A binder for this site on the SRPBCC domain-containing protein from Micrococcaceae faced two kinds of chemistry. Methionine, tryptophan and tyrosine side chains formed a largely nonpolar patch, while a neighboring loop carried acidic groups, which are costly to remove from water without a polar partner.

Target sequence: MREAHGSTQLHEGKSRIVITRSVAVSPQRLWETFTDATALAGWIGVLRTDEATGTRTFAMLEGGAESDPEELDVTRCRAPHELEYTTTSKYGGWGMGLVIRPAAGGCELEFHQVLGDADDPRNMGPGWEYYMQRAIAHALGEDPDEVAWDEFYPALADAYAAAPGQP

Starting minibinder, 73 residues: KKLSKETVKKFIKALRDLPPPGPTGKFLISKVDPDSDDAFEALKRLLEFMARANPDKKEKFEKLRKELVEAAR

The binder's second helix lay against the nonpolar patch, and its third ran along the acidic loop and target Y91. All structures and effects described here were computed, not measured by experiment.

## Candidate 1: E41L/R45K

In the binder's third helix, E41 and R45 both touched target Y91. R45 also hydrogen-bonded to it and formed a salt bridge with target D68. Variant E41L/R45K was predicted to bind about as well as the starting design, which was retained. Both new side chains reached Y91, and lysine kept the salt bridge, suggesting that the lost hydrogen bond mattered little.

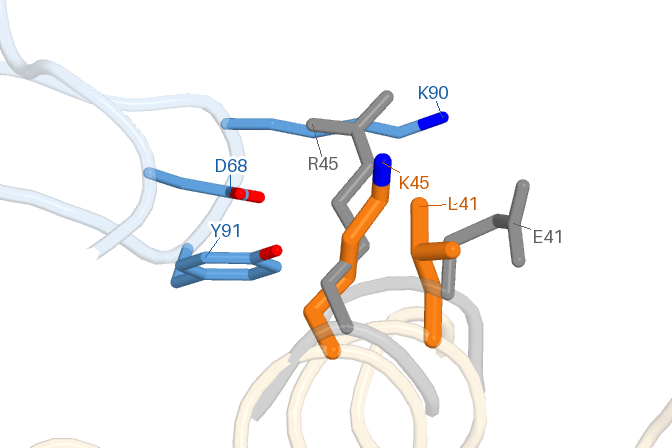
E41L/R45K beside target D68, K90 and Y91, with old side chains in gray, new ones in orange and target residues in blue. Throughout, dashed lines are the polar contacts of just the one model drawn; the text goes by what most predictions agree on, which may be fewer bonds.

## Candidate 2: R45K

R45K alone replaced the arginine that spanned target D68 and Y91. If tested, it was expected to come out level with the starting design, and it was not adopted. Lysine lost contact with Y91 but still paired with D68, so either positive side chain apparently served.

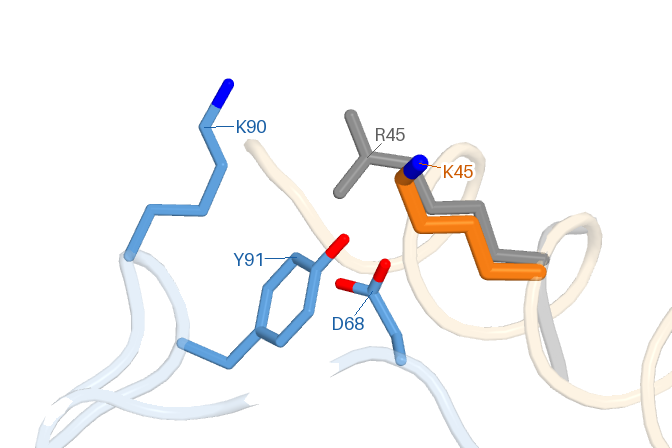
R45K with target D68, K90 and Y91.

## Candidate 3: S30D/F49M

Binder S30, in the second helix, touched target M124, while F49, in the third, lay across target A65, E66 and S67. The S30D/F49M variant showed poorer predicted binding. D30 hydrogen-bonded to target N123 but sat near target D120, and M49 no longer reached A65. Charge repulsion, reduced loop coverage or the accompanying loss of a hydrogen bond from binder T24 to target E62 could have been responsible.

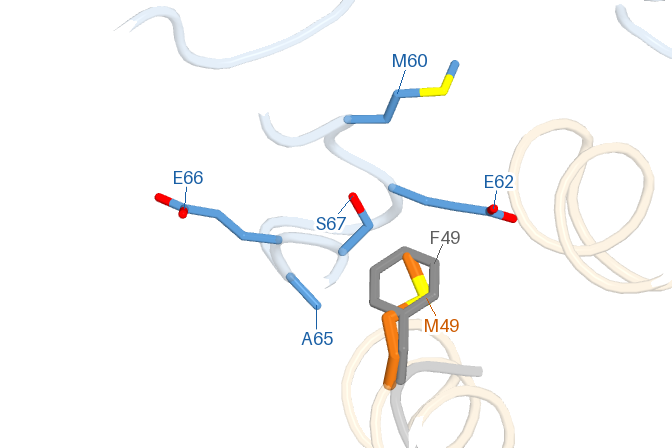
F49M with target A65, E66 and S67.

## Candidate 4: F27R/R45V

F27, in the second helix, sat among target M60, W94, M124, G127, W128 and Y131, and binder R45 paired with target D68. Variant F27R/R45V behaved as a compromised binder in the prediction. Arginine kept only W94, M124 and W128, while valine touched D68 without a salt bridge. Placing a charge in a nonpolar pocket was probably costly, although the two effects could not be separated.

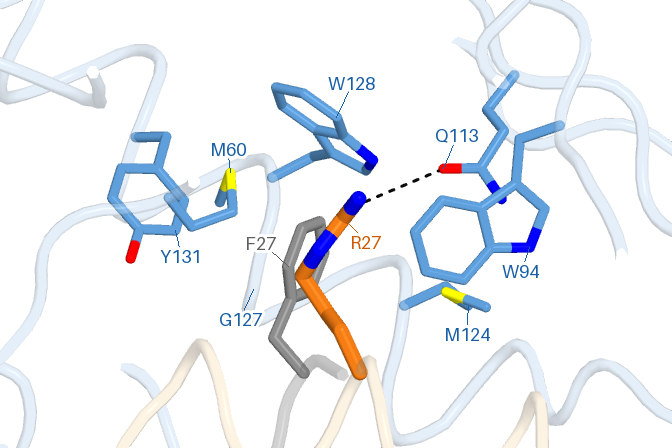
F27R among target M60, W94, M124, W128 and Y131.

## Candidate 5: F27D/E41D

F27D put a carboxylate in place of the ring in that pocket, and E41D shortened a side chain touching target Y91. The pair was expected to fall far behind the starting design. No reliable bound arrangement emerged, so new contacts could not be assigned. On chemical grounds, the cost of burying aspartate was the likelier cause.

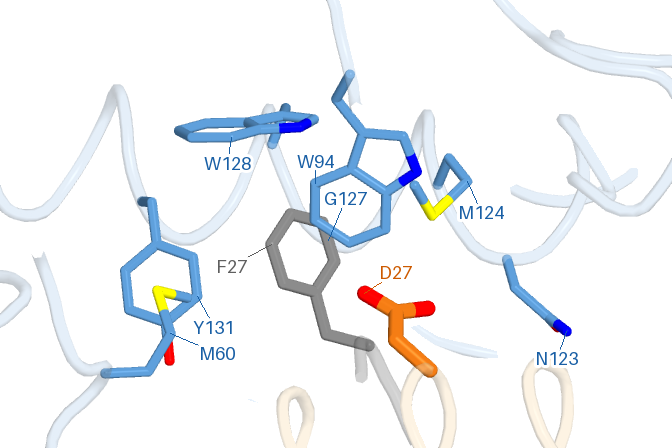
F27D with target M60, W94, M124, W128 and Y131.

## Candidate 6: A42Q/A53L

These mutations enlarged two alanines of the third helix, A42 against target Y91 and A53 against target E62. The variant showed much poorer computed binding, and its placement on the target was uncertain. One or both positions may have lacked room for a larger side chain.

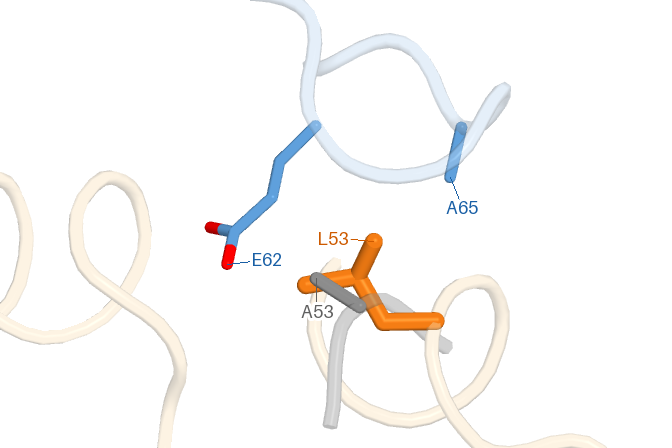
A53L near target E62 and A65.

## Candidate 7: T24Y

T24, early in the second helix, touched target M60 and hydrogen-bonded to target E62 and Y131. Variant T24Y was modelled as a weaker binder. Tyrosine contacted target M60 and S67 and kept the backbone bond to E62, but threonine's side-chain hydrogen bonds disappeared. Binder F27 also lost target G127 and Y131, suggesting that the added bulk disturbed its seating.

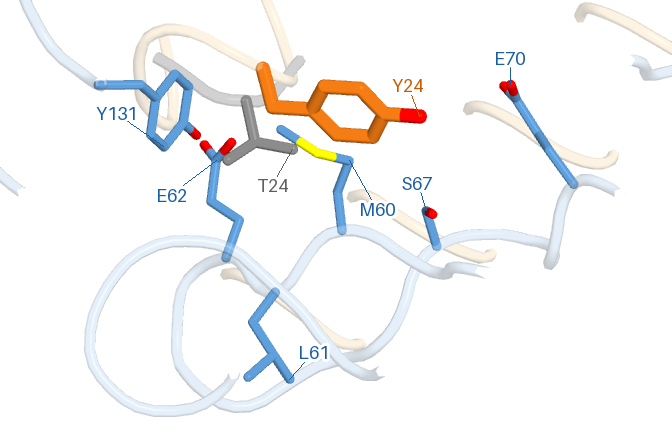
T24Y with target M60, E62, S67 and Y131.

## Candidate 8: E41R/R52L

In the third helix, E41 rested on target Y91, and R52 hydrogen-bonded to the backbone of target E66. If tested, E41R/R52L was expected to trail the starting design. The complex could not be modelled with confidence, so contacts offered no explanation.

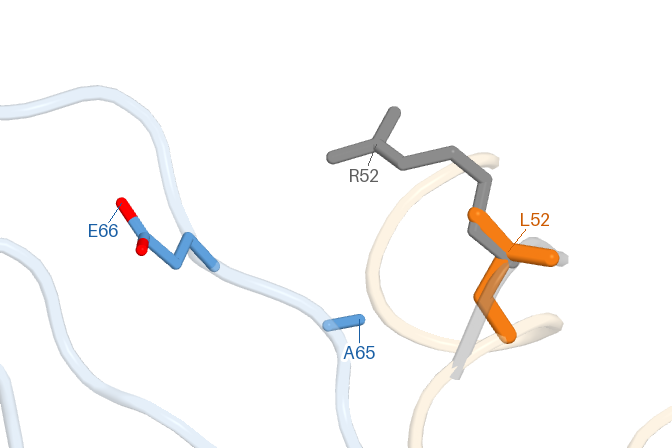
R52L beside target A65 and E66.

## Candidate 9: K26V

K26, in the second helix, lay against target W149 and Y153. The K26V variant showed better predicted binding and became the best design so far. Valine kept both aromatic partners and added target N123, while the backbone of binder P21 gained a hydrogen bond to W149. A compact nonpolar group probably fitted these rings at less cost than a flexible, charged lysine.

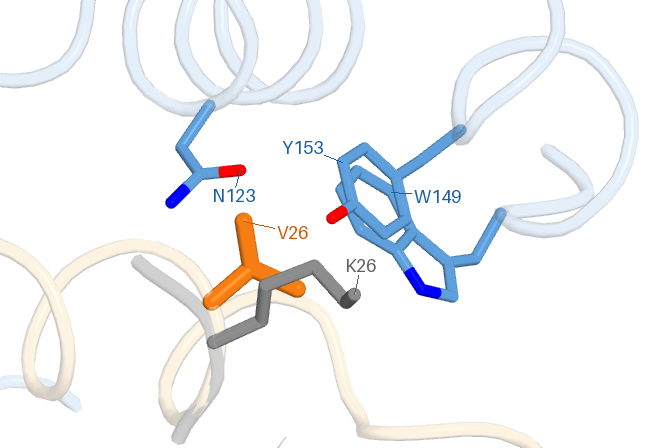
K26V with target N123, W149 and Y153.

## Candidate 10: F27R/A42S

With K26V carried forward, F27R replaced the ring in the target's pocket, and A42S added a hydroxyl beside target Y91. The variant behaved computationally as a poorer binder than the best design so far. Serine preserved the Y91 contact, whereas arginine again reached only target W94, M124 and W128. The pocket mutation was therefore the more plausible cause.

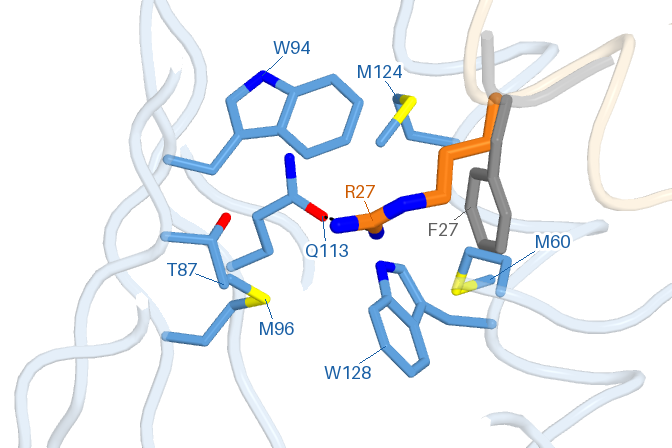
F27R with target M60, W94, M124 and W128.

## Candidate 11: F27H/A53H

Histidines replaced binder F27, in the pocket, and A53, next to target E62. This pair was expected to come out far behind the K26V design, and it yielded no dependable structure of the complex. The more polar ring may have suited the pocket poorly, or position 53 may have been crowded, as was possible with leucine.

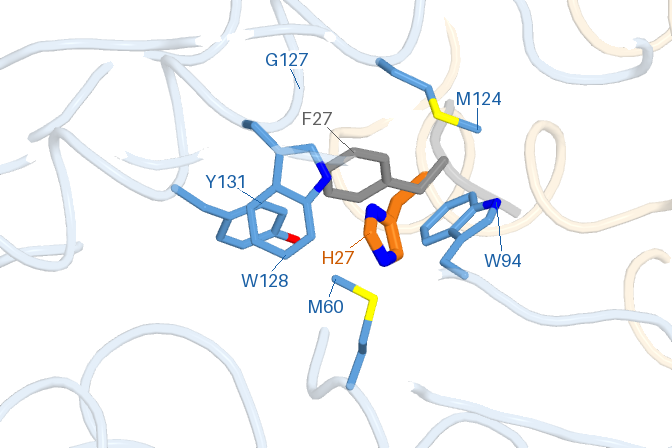
F27H among target M60, W94, M124, W128 and Y131.

## Candidate 12: G22K/K31F

G22, in the loop before the second helix, only grazed target E62 and W149. Within that helix, K31 touched target W94 and formed a salt bridge with target E70. The G22K/K31F variant showed stronger predicted binding, and both mutations joined K26V in the best design so far.

K22 lay against target E62 and G63, and F31 against target W94 and M124. Binder F27 gained contact with target W149, and L28 with target M60, although the salt bridge and the P21 hydrogen bond were lost. Wider nonpolar packing, a positive charge beside the acidic loop, or both may have outweighed those losses.

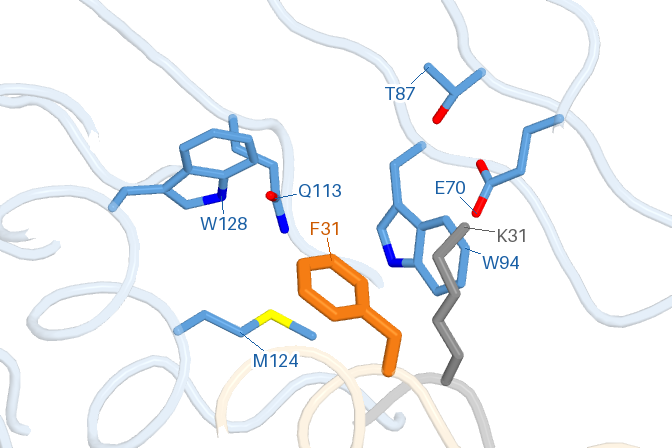
K31F with target E70, W94 and M124.

## Candidate 13: D38T/F49L

In the third helix, D38 touched target Y91 and F49 covered target A65, E66 and S67. Variant D38T/F49L was predicted to be severely compromised relative to the best design so far. Threonine only brushed target K90 and Y91, leucine lost E66, and binder F27 lost target W149. As with methionine, replacing the broad ring at 49 reduced loop coverage, which probably contributed.

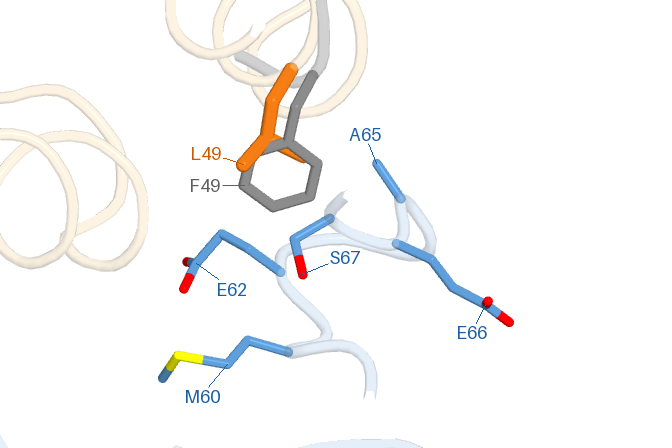
F49L against target A65, E66 and S67.

## Candidate 14: R52L/K60A

Binder R52 hydrogen-bonded to the backbone of target E66, while K60, in the binder's fourth helix, had no persistent target contact. If tested, R52L/K60A was expected to come out ahead of the best design so far, and both mutations were kept. L52 made only glancing contact with target G63 and A65, and A60 had no steady partner, so the contacts did not explain the gain. Candidate 8 had also contained R52L, which suggested that the accompanying mutation or the background mattered.

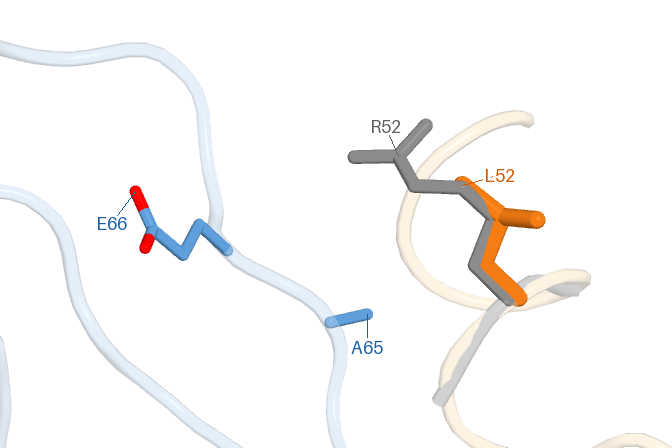
R52L with target A65 and E66.

## Candidate 15: F27L/D38F

Binder F27 now contacted target M60, G127, W128, Y131 and W149, and D38 rested on target Y91. The F27L/D38F variant showed far poorer modelled binding than the best design so far. Leucine gained target M124 but lost M60 and W149, while F38 still touched Y91. Binder R16 also lost its hydrogen bond to target Y153. Leucine may have been too small to span the pocket, although D38F could have shared the cost.

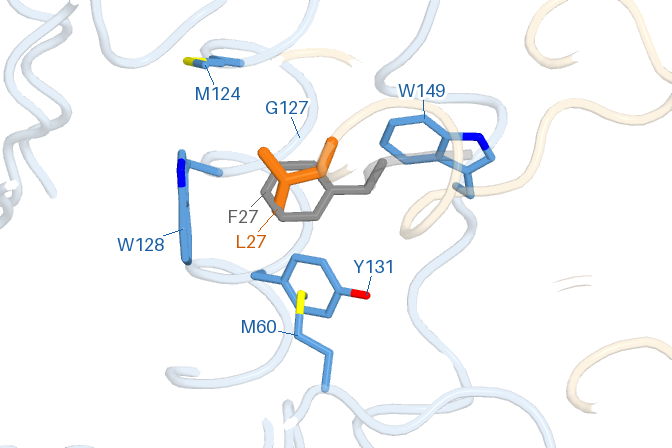
F27L among target M60, M124, W128, Y131 and W149.

## Candidate 16: F27L/F31K

F27L again replaced the pocket ring, while F31K restored lysine where phenylalanine had touched target W94 and M124. This variant was predicted to be a weaker binder than the best design so far. K31 recovered its salt bridge with target E70, but L27 again missed target M60 and W149, and binder R16 and T24 lost hydrogen bonds to target Y153 and Y131, respectively. The ion pair apparently could not offset these losses.

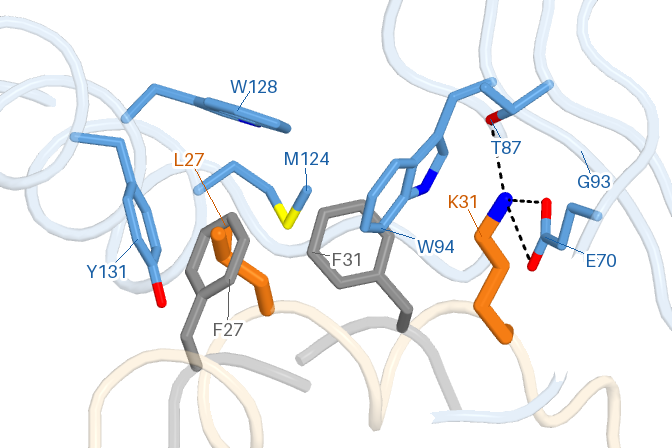
F27L/F31K with target E70, W94, M124, W128 and Y131.

## The final design and the target's preferences

The best design overall was candidate 14, which carried G22K/K26V/K31F/R52L/K60A and was predicted to bind far better than the starting design, with a confidently modelled interface.

Final sequence: KKLSKETVKKFIKALRDLPPPKPTGVFLISFVDPDSDDAFEALKRLLEFMALANPDKKEAFEKLRKELVEAAR

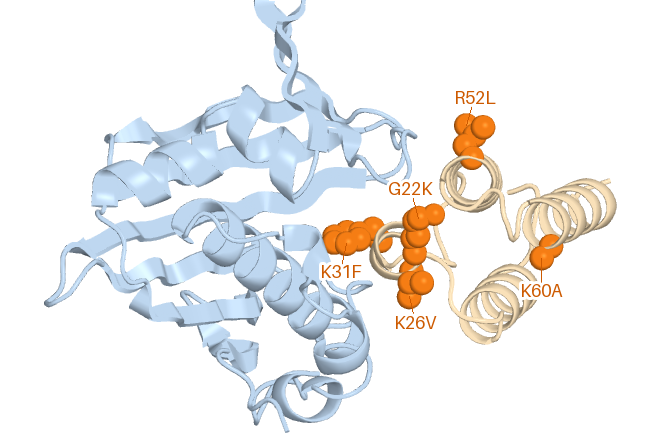
The whole final complex, with the target in pale blue, the binder in pale orange and side chains that differ from the start as orange spheres.

The predictions favored a nonpolar face on the binder's second helix: phenylalanine at 27 in the pocket, valine at 26 against target W149 and Y153, and P23 and L28 packing alongside. They also favored a small hydrogen-bonding threonine at 24 and, as a pair, lysine at 22 by the acidic loop with phenylalanine at 31 against target W94 and M124.

On the third helix, the favored designs kept phenylalanine at 49, aspartate at 38 and alanines at 42 and 53, although these were only varied in double mutants. Position 45 accepted arginine or lysine opposite target D68, and 41 tolerated leucine. R52L/K60A was favored as a pair, for no evident structural reason.

The predictions argued against tyrosine at 24 and, less directly, against bulk at 53 or an acid at 30 near target D120. Most consistently, every candidate that replaced F27, whether with a charged, polar or smaller nonpolar residue, was predicted to bind less well, though each also carried a second mutation.